# Editing an antibody against a bacterial helix-turn-helix domain protein

Target, a bacterial helix-turn-helix domain protein: MKAARLETSPRLQRVLDYLSDGREHSTLDIVVGASVCAVNSCIAELRANGYHITCRREGDVWLYRLVARAEAA

Starting antibody Fv, numbered sequentially along each chain: VH: EVQLVESGGGLVKPGGSLRLSCAASGFTFSRVAMHWVRQAPGKGLEWVSSINYIFLRTYYADSVKGRFTISRDNSGNSLFLQMNSLRVEDTAVYYCARDADAGDEDLGGVGMLNWGQGTLVTVSS VL: QSVLTQTPSASGTPGQRVTISCSGSRSFFGTHSIYWFQQFPGAAPQLLIYRNTNRLSGVPARFSGSKSDTSASLAISGLRSEDEAHYYCAAYDRFSKGDVFGGGTKVTVL

Every structure and binding outcome here is a computational prediction, and none comes from an assay.

## The heavy-chain loops around target Ser20

Round 1. Would heavy-chain Asn52Tyr, Tyr53Phe and Tyr59Arg tighten or loosen the grip? Asn52 hydrogen-bonds to the target's Ser20 backbone, and Tyr59 grazes that residue. Tyr53 hydrogen-bonds to the backbone of target Leu66 and Val67.

Prediction: They tighten it, and this design becomes the parent, the base for further edits. Tyr52 rests on target Ser20 and Asp21, Phe53 on Gly22, and Arg59 finds no stable partner. Aromatic packing may outweigh the lost hydrogen bonds, though no single edit can be credited.

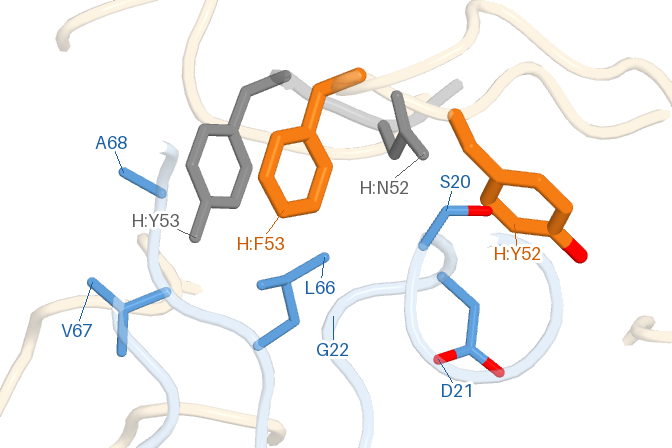
Heavy-chain Asn52Tyr and Tyr53Phe near target Ser20, Gly22 and Val67, with old side chains gray, new ones orange and target residues blue. Throughout, dashed lines are the polar contacts of just the one model drawn; the text follows the consensus of the predictions, so the two can differ.

Round 2. Does heavy-chain Gly109Arg bring about stronger binding than the parent's? The glycine skims target Gly22, Arg23, Glu24 and Arg65.

Prediction: No, binding weakens greatly. Arg109 presses against target Gly22 and Arg23, the antibody shifts, and light-chain Tyr92 loses target Asp21. Added bulk and repulsion between the arginines are likely causes.

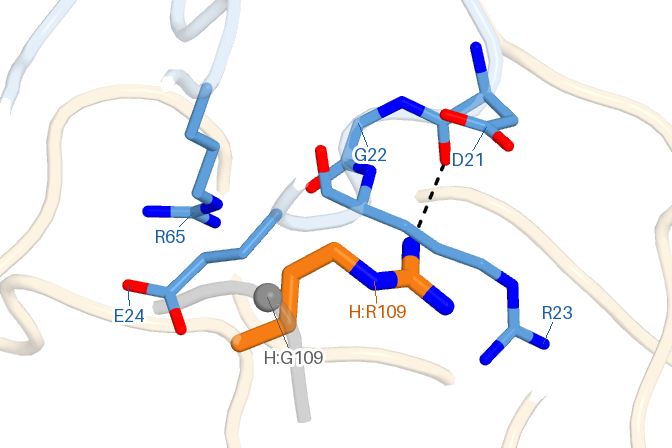
Heavy-chain Gly109Arg beside target Gly22, Arg23 and Glu24.

Round 3. Would heavy-chain Tyr52Asn, Gly108Tyr and Gly111Pro strengthen the hold? Tyr52 covers target Ser20 and Asp21, Gly108 brushes Glu24 and Arg65, and Gly111 brushes Arg23.

Prediction: No, they weaken it. Asn52 hydrogen-bonds to target Ser20, and Tyr108 and Pro111 lean on the residues the glycines brushed. However, light-chain Tyr92 again loses target Asp21, perhaps because a bulkier CDR-H3 sits differently.

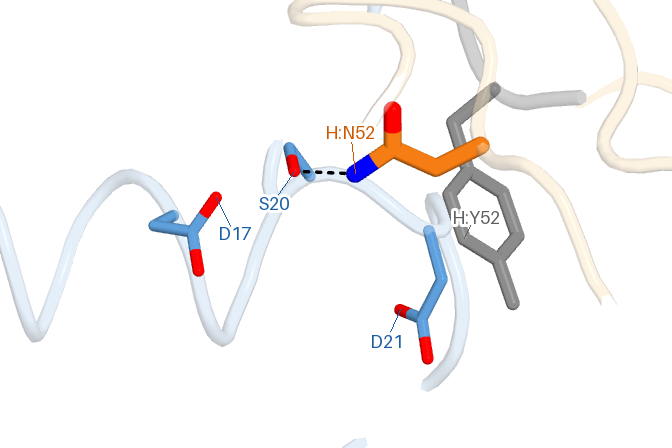
Heavy-chain Tyr52Asn beside target Ser20 and Asp21.

Round 4. After heavy-chain Tyr52Lys and Ala102Glu, with light-chain Lys97Val, how well does the antibody bind? Tyr52 lies on target Ser20 and Asp21. Ala102 touches target Val67 and makes a backbone hydrogen bond to Arg65. Lys97 bonds to the target's Tyr18 backbone and forms a salt bridge with Asp21.

Prediction: Probably less well than before. Lys52 reaches the target's Asp17 backbone and Glu102 pairs with Arg65, but Val97 holds nothing and light-chain Tyr92 lets go. Losing these light-chain links to target Asp21 may outweigh the gains.

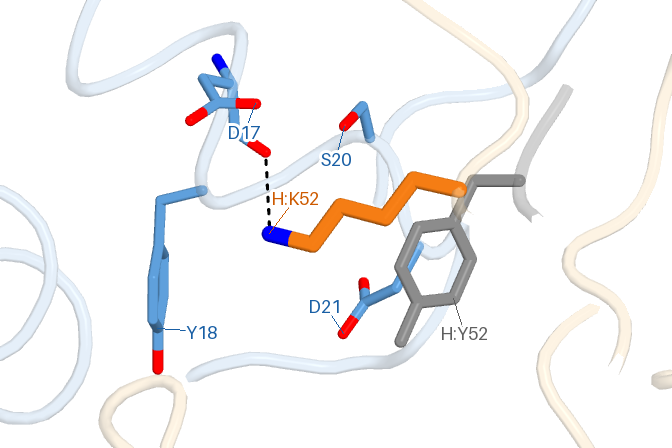
Heavy-chain Tyr52Lys near target Asp17, Ser20 and Asp21.

## The target's Leu16 patch and Arg65 strand

Round 5. What do heavy-chain Phe55Tyr and Arg57Lys do to binding? Phe55 sits against target Leu16, Asp17 and Ser20, while Arg57 forms a salt bridge with Asp17.

Prediction: They weaken it. Lys57 keeps the bridge, and Tyr55 hydrogen-bonds to target Tyr51 but retains only Leu16 of its former neighbors. The hydroxyl may draw the ring away, or lysine may be a poorer partner than arginine.

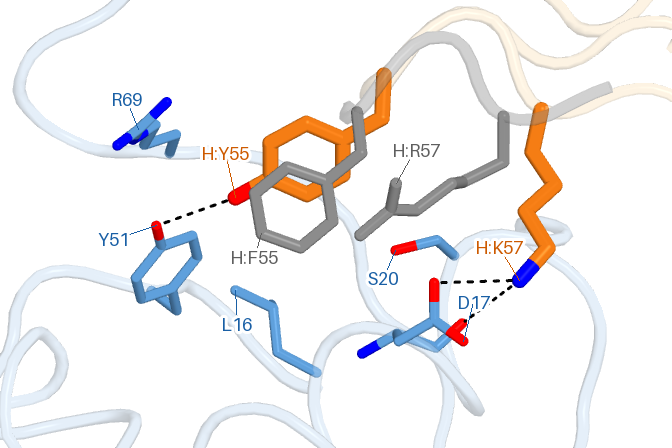
Heavy-chain Phe55Tyr and Arg57Lys near target Leu16, Asp17 and Tyr51.

Round 6. Should heavy-chain Ala102Pro be avoided? The alanine lies against target Val67, with its backbone bonded to Arg65.

Prediction: No, it boosts binding and gives the new parent. Pro102 keeps both contacts, and light-chain Phe95 settles against target Tyr18 and Asp29. Proline restricts backbone motion, so it may hold CDR-H3 in a shape that already fits.

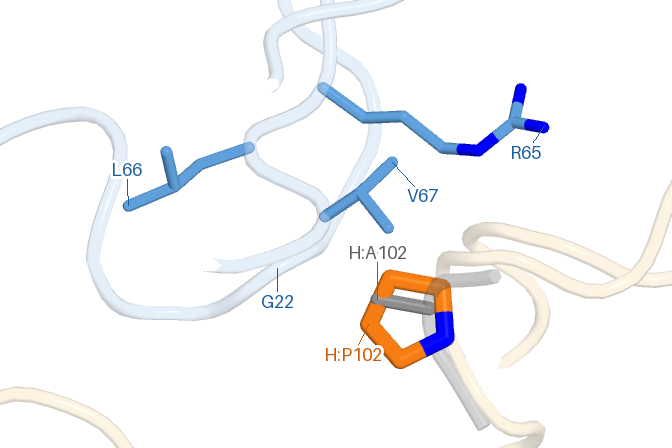
Heavy-chain Ala102Pro beside target Arg65 and Val67.

Round 7. Would heavy-chain Phe55Leu and light-chain Tyr35Gln tighten or loosen the grip? In this parent, Phe55 rests only on target Leu16, and Tyr35 grazes Arg23.

Prediction: They tighten it, and both pass into the parent. Leu55 touches target Leu16, Asp17 and Ser20, while Gln35 has no lasting contact. A smaller, flexible hydrophobic side chain may fit this helix better, although the two edits are not tested apart.

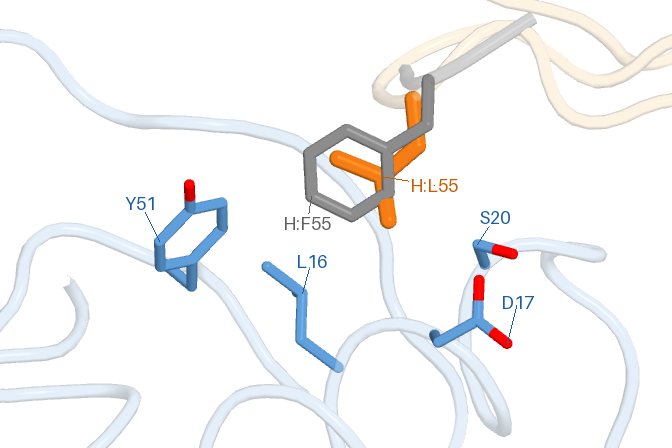
Heavy-chain Phe55Leu against target Leu16, Asp17 and Ser20.

## CDR-H3 and the target's Arg23, Glu24 and Arg65

Round 8. Do heavy-chain Gly108Ser and Met112Gln bring about stronger binding? Gly108 just reaches target Glu24 and Arg65, and Met112 just reaches Arg23.

Prediction: No, binding weakens sharply. Ser108 hydrogen-bonds to target Glu24, and Gln112 stays peripheral. Light-chain Arg51 loses its salt bridge to Glu24, while heavy-chain His35 and Asp104 lose hydrogen bonds to target Arg23 and Arg65. Even a small side chain at 108 may disturb this network.

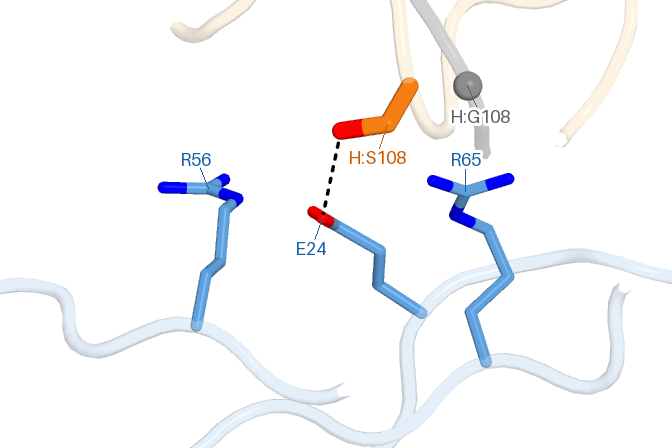
Heavy-chain Gly108Ser near target Glu24 and Arg65.

Round 9. Would heavy-chain Asp104Val, Gly108Glu and Met112Trp strengthen the hold? Asp104 makes a backbone hydrogen bond to target Arg65, Gly108 skims Glu24 and Arg65, and Met112 skims Arg23.

Prediction: No, they weaken it greatly. Trp112 meets target Arg23, and Glu108 pairs with Arg65 but sits near the like-charged Glu24. Val104 and heavy-chain Pro102 both lose hold of the target strand, suggesting a displaced loop.

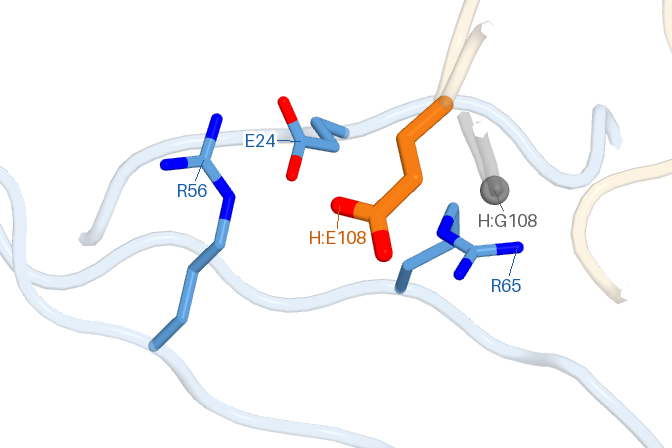
Heavy-chain Gly108Glu near target Glu24, Arg56 and Arg65.

Round 10. After heavy-chain Asp99Gln, how well does the antibody bind? The aspartate forms a salt bridge with target Arg23.

Prediction: Probably about as well as before, and the parent stays. Gln99 hydrogen-bonds to target Arg23 and the Asp21 backbone. These bonds apparently make up for the missing charge.

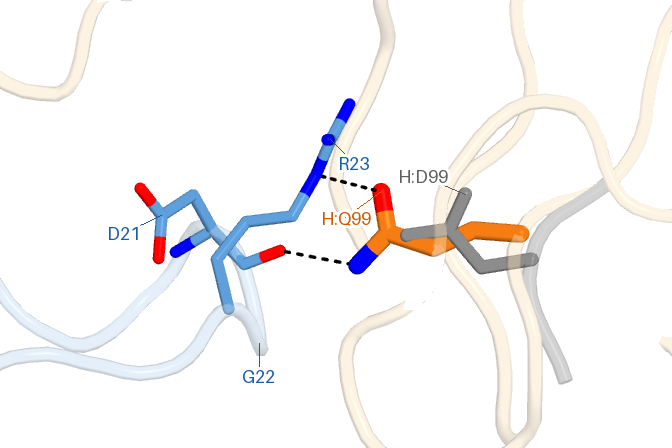
Heavy-chain Asp99Gln beside target Asp21 and Arg23.

Round 11. What does heavy-chain Gly108Glu do on its own? The glycine lies lightly against target Glu24 and Arg65.

Prediction: It weakens binding greatly. Glu108 gains a salt bridge to target Arg56 but crowds Glu24, and heavy-chain Pro102 and Asp104 lose their backbone bonds to target Arg65. Repulsion may contribute, but designs with uncharged serine or tyrosine here also fare worse, pointing to a need for glycine's small size or flexibility.

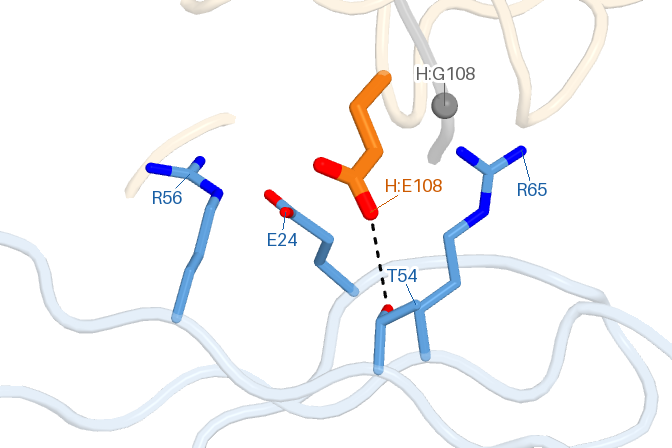
Heavy-chain Gly108Glu among target Glu24, Arg56 and Arg65.

Round 12. Should heavy-chain Phe53Tyr and Pro102Ala, both starting residues restored, be avoided? Phe53 covers target Gly22, while Pro102 holds Arg65 and Val67.

Prediction: As a pair, yes, since binding drops. Tyr53 bonds to the target's Val67 backbone and Ala102 keeps proline's contacts, but heavy-chain His35 and Asp99 release target Arg23. Given round 6, losing proline could suffice to explain this, leaving tyrosine's share unclear.

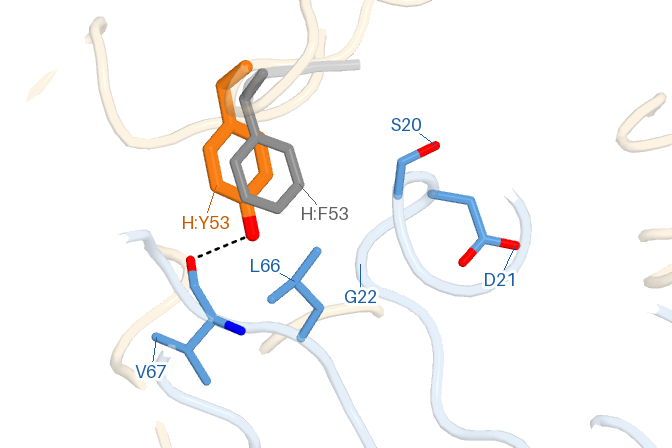
Heavy-chain Phe53Tyr near target Gly22 and Val67.

Round 13. Would heavy-chain Asp99His and Gly111Leu tighten or loosen the grip? Asp99 pairs with target Arg23, which Gly111 only grazes.

Prediction: They loosen it greatly. Leu111 presses on target Arg23, His99 hardly engages, and heavy-chain His35 and light-chain Tyr92 lose their hydrogen bonds. Unlike glutamine, histidine supplies no substitute for the salt bridge, and leucine may add crowding.

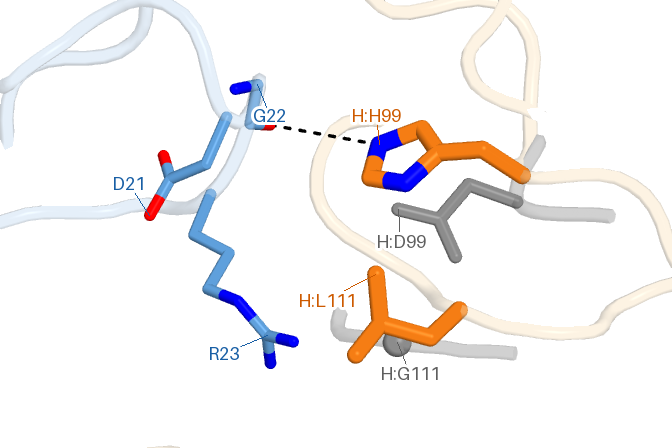
Heavy-chain Asp99His and Gly111Leu around target Arg23.

## The rim around target Asp21

Round 14. Do heavy-chain Ala33Asn and light-chain Tyr92Gln bring about stronger binding? Ala33 brushes target Asp21, while Tyr92 hydrogen-bonds to it and lies across both Asp21 and Arg23.

Prediction: No, binding weakens. Both new side chains hydrogen-bond to target Asp21, but the ring's packing is gone and heavy-chain Phe53 leaves target Gly22. Extra polar contacts seem not to repay the lost fit.

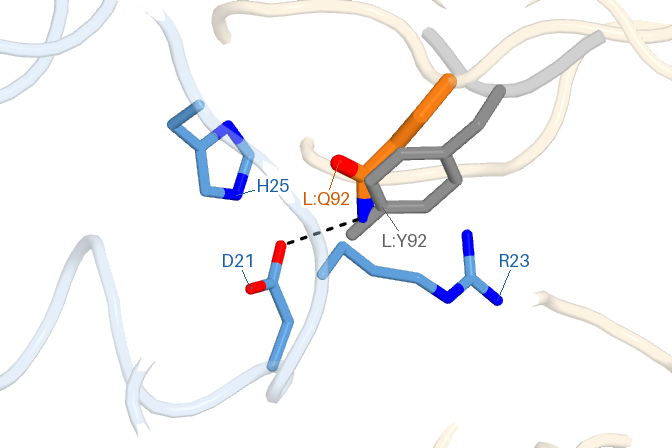
Light-chain Tyr92Gln near target Asp21 and Arg23.

Round 15. Would heavy-chain Tyr52Glu strengthen the hold? The tyrosine rests on target Ser20 and Asp21.

Prediction: No, binding stays roughly where it was, and the parent is kept. Glu52 retains both contacts and hydrogen-bonds to target Ser20, perhaps offsetting the salt bridge that light-chain Lys97 loses with target Asp21. A ring appears optional here.

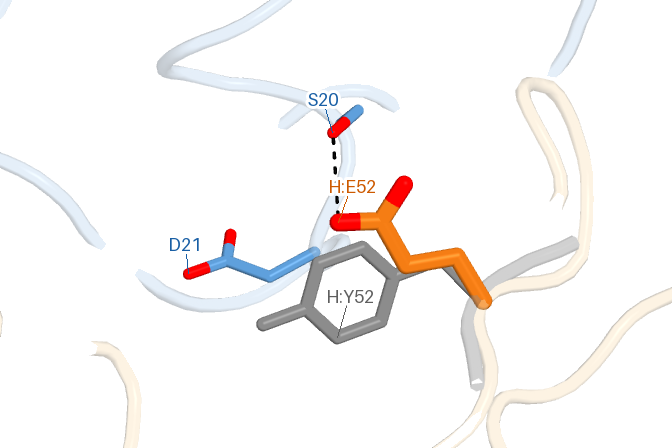
Heavy-chain Tyr52Glu beside target Ser20 and Asp21.

## The whole interface

The best design comes from round 7. It carries heavy-chain Asn52Tyr, Tyr53Phe, Phe55Leu, Tyr59Arg and Ala102Pro, plus light-chain Tyr35Gln. It is predicted to bind far better than the start, with a confidently modelled interface.

Final sequence: VH: EVQLVESGGGLVKPGGSLRLSCAASGFTFSRVAMHWVRQAPGKGLEWVSSIYFILLRTRYADSVKGRFTISRDNSGNSLFLQMNSLRVEDTAVYYCARDADPGDEDLGGVGMLNWGQGTLVTVSS VL: QSVLTQTPSASGTPGQRVTISCSGSRSFFGTHSIQWFQQFPGAAPQLLIYRNTNRLSGVPARFSGSKSDTSASLAISGLRSEDEAHYYCAAYDRFSKGDVFGGGTKVTVL

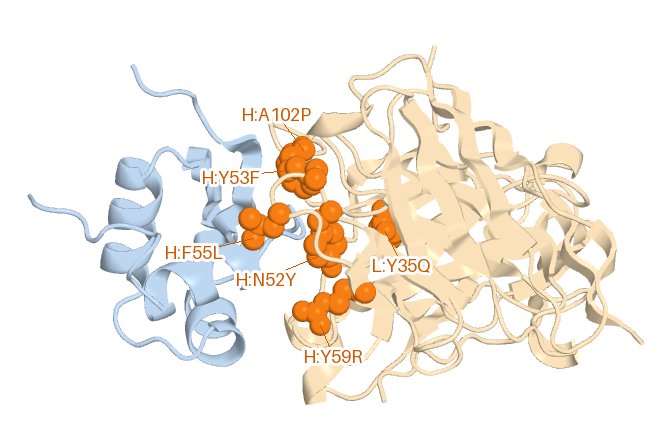
The final complex, with the target pale blue, the antibody pale orange and side chains that differ from the start as orange spheres.

## What this target wants

The predictions favor polar partners around target Arg23: heavy-chain His35, aspartate or glutamine at heavy-chain 99, and light-chain Asp99. Target Asp21 suits the ring of light-chain Tyr92 and the charge of Lys97. Arginines at heavy-chain 57 and light-chain 51 and 94 pair with target Asp17, Glu24 and Asp29, respectively.

For packing, the models favor heavy-chain Leu55 on target Leu16 and retain Phe53 on Gly22, with tyrosine or glutamate at heavy-chain 52. Along the target's Arg65 strand, they favor heavy-chain Pro102 and intact backbone bonds from it and Asp104.

They disfavor replacing heavy-chain Gly108 or Gly109, and probably Gly111, which is changed only alongside other edits. Above all, they argue against bulk or positive charge beside target Arg23, and against adding a hydrogen bond or salt bridge at the cost of the contacts around it.